Changes to a minibinder against an Aspergillus CENP-V/GFA domain-containing protein

The target, from an Aspergillus CENP-V/GFA domain-containing protein: MPLSGHCLCKAVTYTVDVDAPLIVGYDHCDDCQRQSGSTYSLVAVVPKDKLTVKGPIKKWSGTGSSGHAVHRLFCSDCGSPIAHDPDAAPEIIALKAGTFDTEIKKNLKPDTEIWTVSKLPFCQEHLEKPFKNMPE

The starting binder: NAEAIFRKLRRQFKAKKNPDGMFFLRVLRGFYKQAKSLDKNDRKEKRKYVKLMRRFAKRFMKSQKKSSKYTKESDKLVKKLLDLIEEEILQ

Here is the predicted structure of the unmutated complex.
């Protein structure tokens, strides 16, 4: 079954023609904190060519830690962050997993935790063994 | 086979404390699983996945060229992994 989601106001909708994300991860990077307005982002990395987005999507482009552009997509009506799209890896896109339909996001199984160097000190690591806690 | 190379690379990247390599392997394994789940007759889509995986790996290898955490053995294994993945997916 394809994945699907929407922004807060429901004007932006999307589908991903895959049964599951490539990875699901806790992203503690400073940029993700700022984009989400939260202590971290939960992201679902998917093949970009399987994503279809409809509605008033807008993007803002900055420079990531790699020196390549990162495009941050959001709903122009309500401001909900939807994704970040790194030029360094154009084959993938990272969806903000909180925007998945509720039944989908309730069943996600996070398997990755990244940018812990930027993790805020009052946040606990979510995975039991970050150095040994690799999926599979 | 491809699974054996995935495991060997994971051990090498973990031992070298190479988080970019660990992330690369997770994404690549995700693409590999999705490609394997395609209908056997869906050869056009399988070829698209293989091409995508090779481009993704090429960018990774280029990004690691100056890293002490990425060895020549790892580089050879990544190349071998892509060849095995292609063979498994397109056979």
């Amino acid at each position: 079954m394809p994945l699907s989601g929407h922004c807060l106001c429901k004007a932006v909708t999307y589908t991903v023609d895959v049964d599951a994300p490539l990875i699901v991860g806790y992203d503690h990077c400073d940029d993700c904190q700022r984009q989400s307005g939260s202590t971290y982002s939960l992201v679902a990395v998917v093949p970009k060519d399987k994503l279809t987005v409809k509605g008033p999507i807008k993007k803002w482009s900055g420079t990531g830690s790699s020196g390549h552009a990162v495009h941050r997509l959001f709903c122009s009506d309500c401001g909900s962050p939807i994704a970040h799209d790194p030029d360094a890896a154009p084959e993938i896109i990272a969806l903000k997993a909180g925007t998945f339909d509720t039944e989908i996001k309730k069943n996600l199984k996070p398997d990755t935790e990244i940018w812990t160097v930027s993790k805020l000190p009052f946040c606990q690591e979510h995975l039991e063994k970050p150095f040994k806690n690799m999926p599979e | 086979n491809a699974e054996a190379i995935f495991r060997k690379l994971r051990r090498q990247f973990k031992a070298k404390k190479n988080p970019d390599g660990m992330f690369f392997l997770r994404v690549l394994r995700g693409f590999y699983k999705q490609a394997k789940s395609l209908d056997k007759n869906d050869r056009k889509e399988k070829r698209k996945y293989v091409k995508l995986m090779r481009r993704f790996a090429k960018r990774f290898m280029k990004s690691q060229k100056k890293s002490s955490k990425y060895t020549k053995e790892s580089d050879k294994l990544v190349k071998k992994l892509l060849d095995l993945i292609e063979e498994e997916i397109l056979q």

All structures and binding effects here are model predictions, and experiments might show something different.

1. The first design changed the binder from F to Y at position 31, L to I at position 52 and R to E at position 59. It scored far below the start, which remained the running best. F31, on the binder's second helix, had rested against target L22, P47 and I92. On the third helix, L52 had touched target E91, and R59 had formed a salt bridge with it. The variant could not be placed reliably on the target. A hydroxyl in a greasy patch or an acid facing E91 might have been responsible.

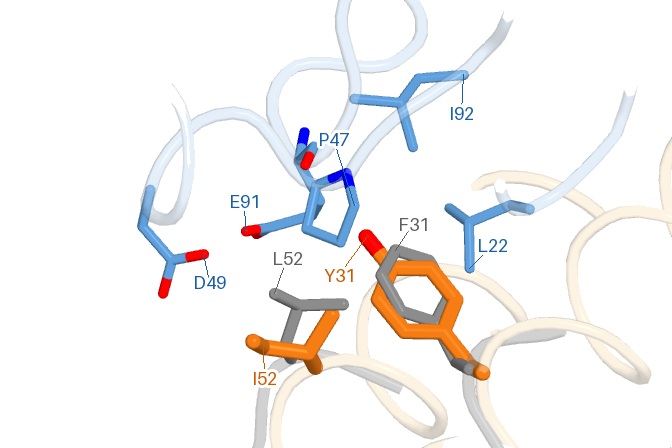
F to Y at position 31 and L to I at position 52, with old side chains gray, new ones orange, and target L22, P47, D49, E91 and I92 blue. Dashes in these pictures mark polar contacts in a single prediction; the text follows the consensus of the predictions, so the two can differ.

2. Next came K to I at position 14, R to K at position 55 and F to N at position 56, together predicted to weaken binding. Binder I14, on the first helix, only grazed target E136. Binder K55 made fuller contact with target E91, but N56 hardly reached that residue, where the phenylalanine had lain. Losing the ring was a plausible cause, and the start was kept.

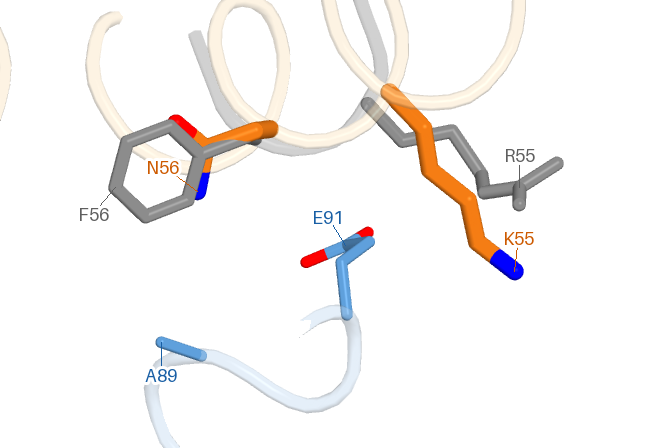
F to N at position 56 and R to K at position 55, beside target A89 and E91.

3. This design combined R to S at position 55, F to Y at position 56 and K to E at position 66. It scored above the start and became the running best. Binder S55 hydrogen-bonded to target E91, while Y56 lay against target A89 and E91 and added a backbone hydrogen bond with the latter. Binder E66 made no lasting contact, and F23 reached target I114. The bonds around E91 probably helped, though no change was tested alone.

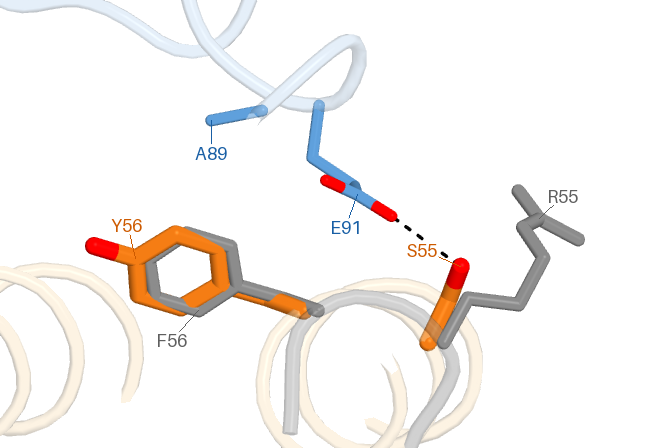
F to Y at position 56 and R to S at position 55, beside target A89 and E91.

4. A single change on the second helix, G to S at position 30, scored far below the running best. Glycine had only brushed target L22, whereas serine pressed against it and hydrogen-bonded to its backbone. Binder P19 gained target M134, but F23 lost target I114 and Q34 lost target V18. The added side chain may have disturbed how the helix sat, at a cost that one hydrogen bond could not repay.

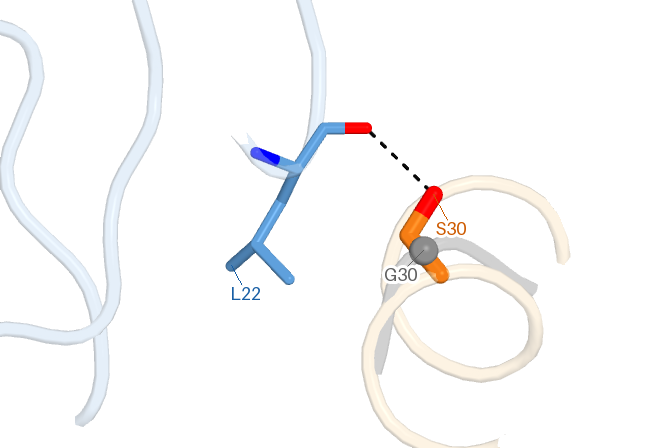
G to S at position 30, beside target L22.

5. Pairing R to Q at position 26 with F to Y at position 31 was predicted to weaken binding greatly. Binder R26 had hydrogen-bonded to the backbone of target D111 and touched target F131, while F31 had covered target L22, P47 and I92. No trustworthy complex emerged. Both designs with tyrosine at 31 had now ended this way, which cast suspicion on its hydroxyl without isolating it.

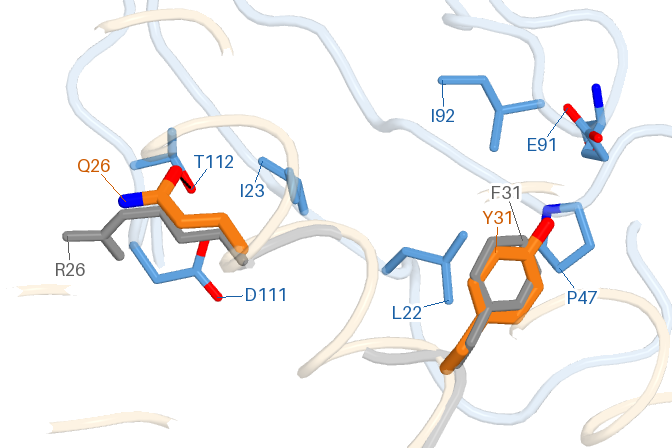
R to Q at position 26 and F to Y at position 31, with target residues including L22, P47, I92 and D111.

6. With M to L at position 22, the design scored level with the running best, and methionine stayed. This second-helix residue had touched target F131, whereas leucine found no steady partner, and binder R26 picked up target P135. The methionine contact seemed either minor or easily replaced.

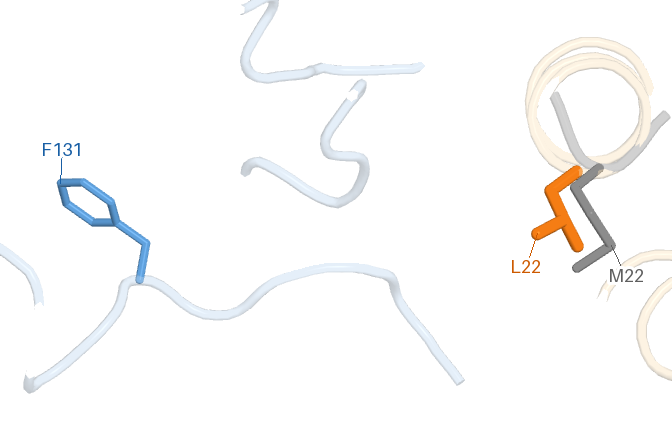
M to L at position 22, beside target F131.

7. A charge reversal on the third helix, E to K at position 45, scored below the running best. The glutamate had formed a salt bridge with target K50, and the lysine held on to nothing. Binder K48 gained a bridge to target D49, while L52 left target E91. The new charge pair apparently did not make up for the losses, suggesting that an acid suited the position facing K50.

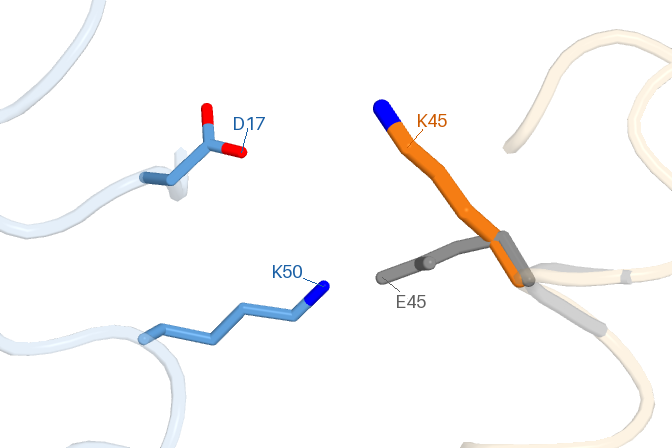
E to K at position 45, with target D17 and K50.

8. Changing R to K at position 26 left predicted binding about the same, so arginine was retained. Lysine preserved the hydrogen bond to the backbone of target D111 and the contact with target F131, and also touched target T112. Either long, positive side chain seemed able to reach that backbone and donate a bond.

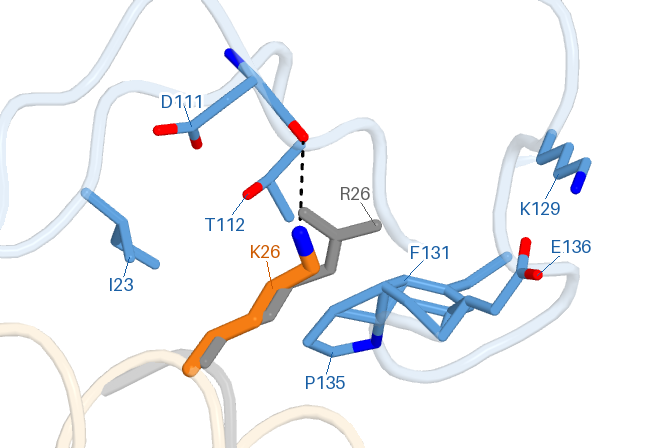
R to K at position 26, with target residues including D111, T112 and F131.

9. The third helix then received E to N at position 45, Y to V at position 49 and L to M at position 52. The design scored far below the running best. Binder E45 and Y49 had both held target K50, and neither shorter replacement did, although M52 still met target E91. The binder shifted, and R26 gained a salt bridge to target D111, but F31 lost target L22 and Q34 lost target V18 and A20. Releasing K50 may have let the binder slide.

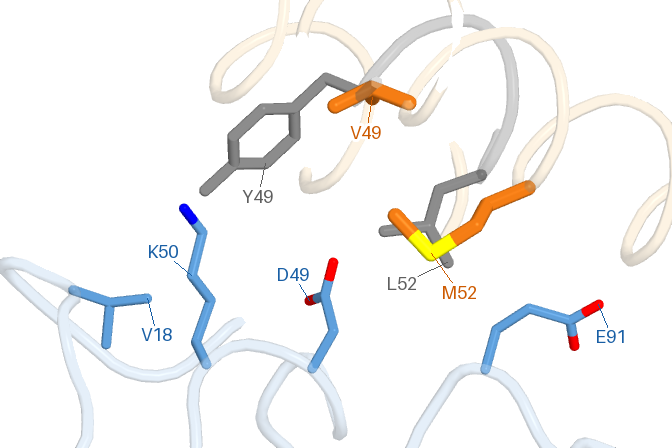
L to M at position 52 and Y to V at position 49, with target V18, D49, K50 and E91.

10. Together, K to Y at position 48 and R to S at position 59 were predicted to strengthen binding, and both entered the running best. Binder K48 had lacked a steady partner, but Y48 lay against target D49 and K50 and hydrogen-bonded to D49. Binder S59 traded arginine's salt bridge with target E91 for a hydrogen bond and gave up target P90. The binder moved, bringing L52 onto target P47 and Y56 onto target I92, while Y49 left K50. Either change, or the new seating, could have supplied the gain.

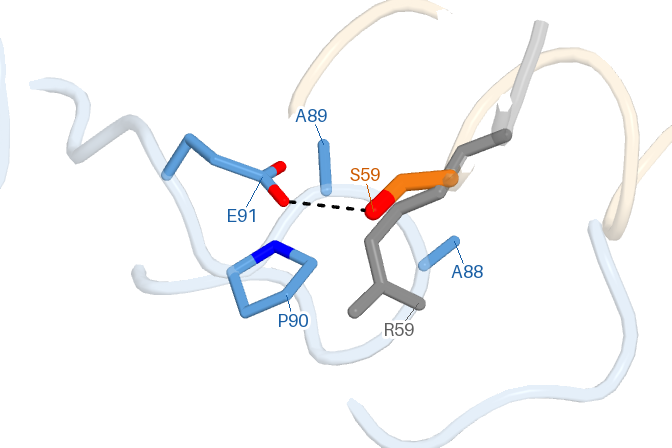
R to S at position 59, beside target A88, A89, P90 and E91.

11. The change from G to S at position 30 was repeated on this new background. It scored about the same as the running best and was not kept. Serine again met target L22 and bonded to its backbone, but unlike in design 4, no contacts were lost elsewhere. The shifted binder may have had room for it, so the cost of a change seemed to depend on its surroundings.

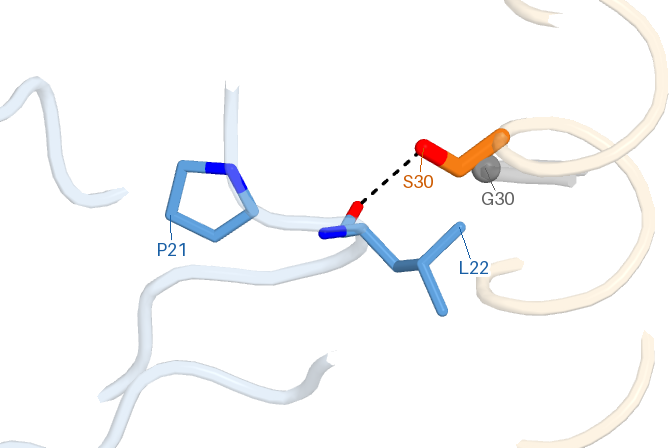
G to S at position 30, beside target P21 and L22.

12. On the second helix, P to W at position 19 made little difference to predicted binding, and proline stayed. Proline had touched target N133 and M134, and tryptophan touched target M134 and P135, while binder F23 regained target I114. The much larger ring appeared mostly to exchange one contact for another.

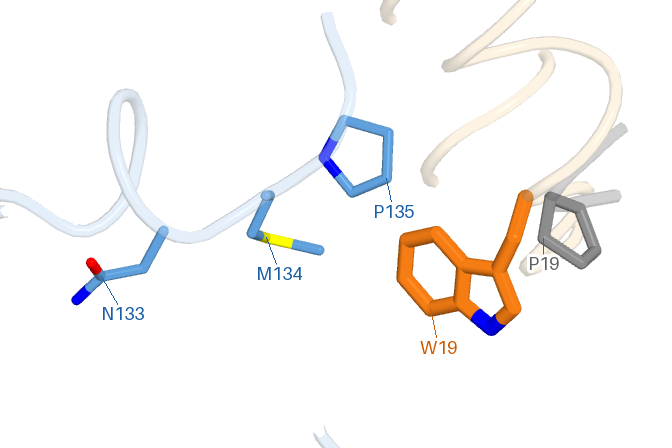
P to W at position 19, beside target N133, M134 and P135.

13. A design with Y to R at position 48 and L to H at position 52 scored far below the running best. Both new residues engaged target D49, arginine by a salt bridge and histidine by a hydrogen bond. However, position 48 gave up target K50, and position 52 gave up target P47 and E91. Binder Y56 also lost target I92, and S59 its bond to E91. Extra polar pairing at D49 seemed a poor substitute for the broader fit.

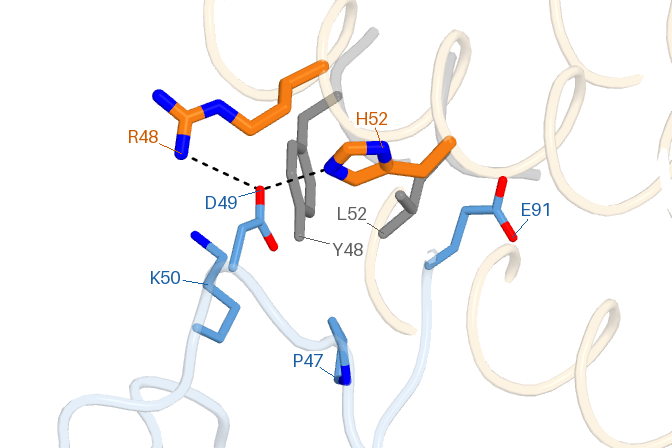
L to H at position 52 and Y to R at position 48, with target P47, D49, K50 and E91.

14. Combining V to T at position 27 with Y to Q at position 49 was predicted to weaken binding sharply. Binder V27, on the second helix, had sat against target I23 and V45, whereas threonine met target L22 and I92. Position 49 only skimmed the target before and after. Binder Y48 lost target K50, and L52 lost target P47. A hydroxyl among hydrophobic residues may have been costly, though removing the tyrosine could also have unsettled its neighbours.

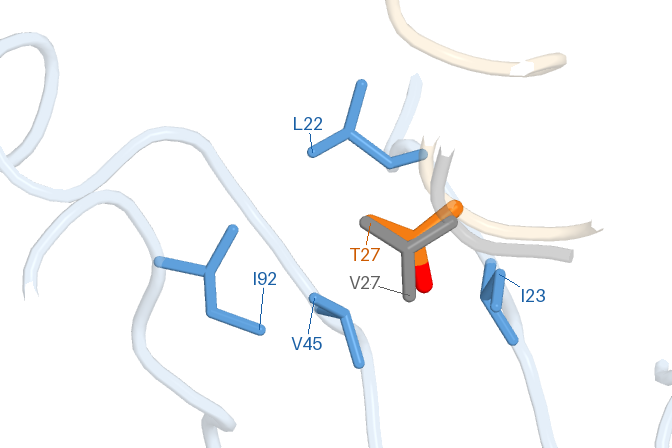
V to T at position 27, among target L22, I23, V45 and I92.

15. The next design carried F to L at position 31 and L to M at position 52. It scored on a par with the running best, which was retained. Binder L31 kept target L22 but lost target P47 and I92, and M52 kept only target E91. Both replacements were still hydrophobic, which perhaps mattered more here than the exact contacts.

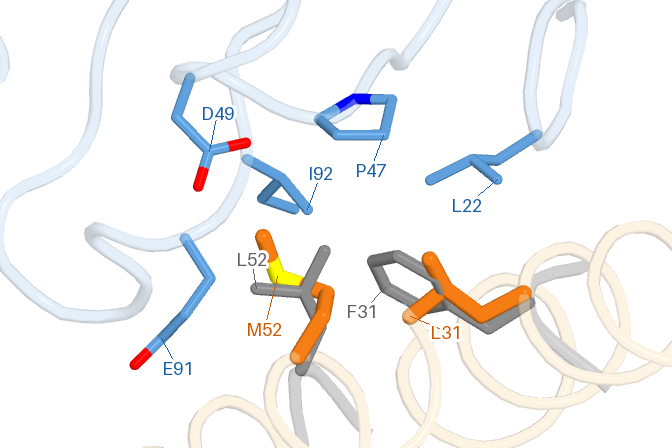
F to L at position 31 and L to M at position 52, with target L22, P47, D49, E91 and I92.

16. Further along the third helix, S to V at position 63 scored above the running best and was carried forward. Serine had made no stable contact, whereas valine rested on target A88, and binder E66 now hydrogen-bonded to target H68. A small nonpolar side chain suited alanine's methyl group and probably helped extend the interface.

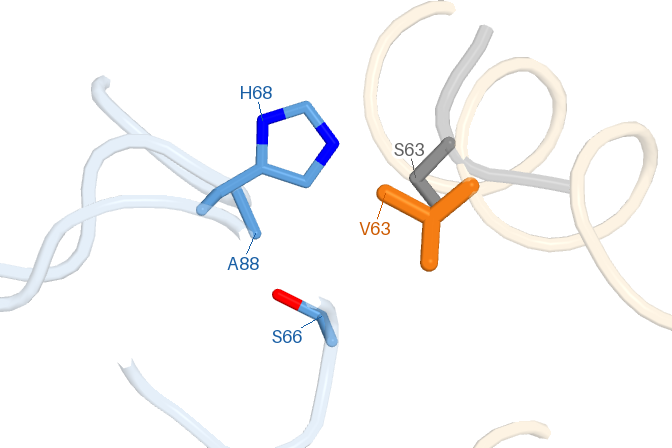
S to V at position 63, near target S66, H68 and A88.

17. Made on its own, Y to R at position 48 was predicted to weaken binding. Tyrosine had spanned target D49 and K50. Arginine formed a salt bridge with D49 but brought its positive charge close to K50, and binder E66 lost its bond to target H68. This adjacent acid and base seemed better served by a neutral ring with a hydroxyl.

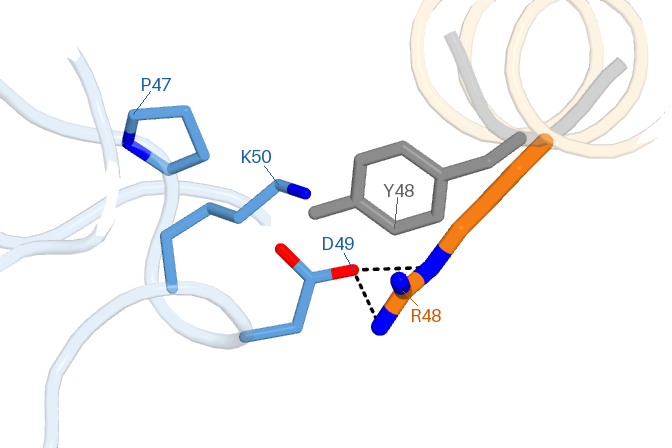
Y to R at position 48, beside target P47, D49 and K50.

18. With V to A at position 27, the design scored below the running best. Valine had fitted against target I23, while alanine only grazed target L22 and I23. Binder R26 gained contact with I23, but the missing methyl groups probably left this hydrophobic spot underfilled.

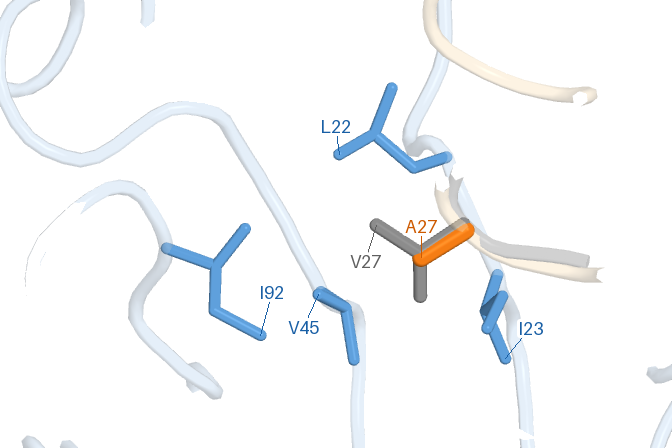
V to A at position 27, among target L22, I23, V45 and I92.

19. Changing G to N at position 30 and Y to W at position 56 gave a design that scored far below the running best. Binder N30 touched target L22 and bonded to its backbone, and W56 kept tyrosine's partners, target A89, E91 and I92. Binder F23 and R26 gained contacts, but V63 lost target A88 and E66 lost target H68. Added bulk at either site may have lifted that part of the third helix away.

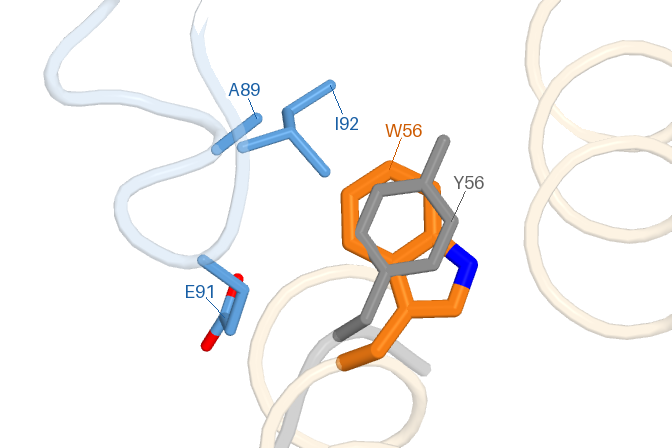
Y to W at position 56, beside target A89, E91 and I92.

Design 16 was the best overall. It carried Y48, S55, Y56, S59, V63 and E66, scored far above the start, and had a confidently predicted interface.

Its sequence: NAEAIFRKLRRQFKAKKNPDGMFFLRVLRGFYKQAKSLDKNDRKEKRYYVKLMRSYAKSFMKVQKESSKYTKESDKLVKKLLDLIEEEILQ

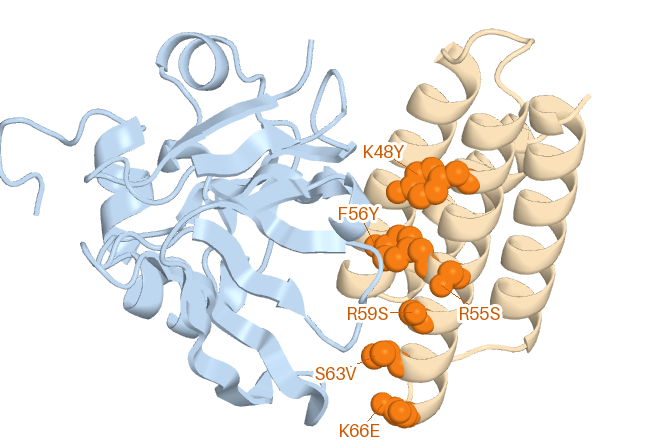
The final complex, with the target pale blue, the binder pale orange and side chains that differ from the start as orange spheres.

On the binder's second helix, the predictions favored hydrophobic side chains facing target L22, I23, P47 and I92: valine at 27 and phenylalanine at 31, with leucine at 31 tolerated in one paired change. Position 26 accepted arginine or lysine to reach the backbone of target D111. Glycine was safest at 30, where serine was tolerated in only one background. Binder F23 and Q34 also met the target but were never varied.

On the third helix, they favored an acid at 45 for target K50, tyrosine at 48 across target D49 and K50, and a hydrophobic residue at 52. Around target E91, they favored serines at 55 and 59 with tyrosine at 56, although these arrived in combined changes. Valine at 63, against target A88, was the only gain isolated by a single change, and it came with a bond from binder E66 to target H68.

The predictions argued against positive charge at 45, arginine in place of tyrosine at 48, and shrinking position 27. Less certainly, because other changes came with them, they disfavored more polar residues at 27, 31 and 52, an acid at 59, and asparagine or tryptophan at 56. A new hydrogen bond or salt bridge often failed to help when established contacts were lost along with it.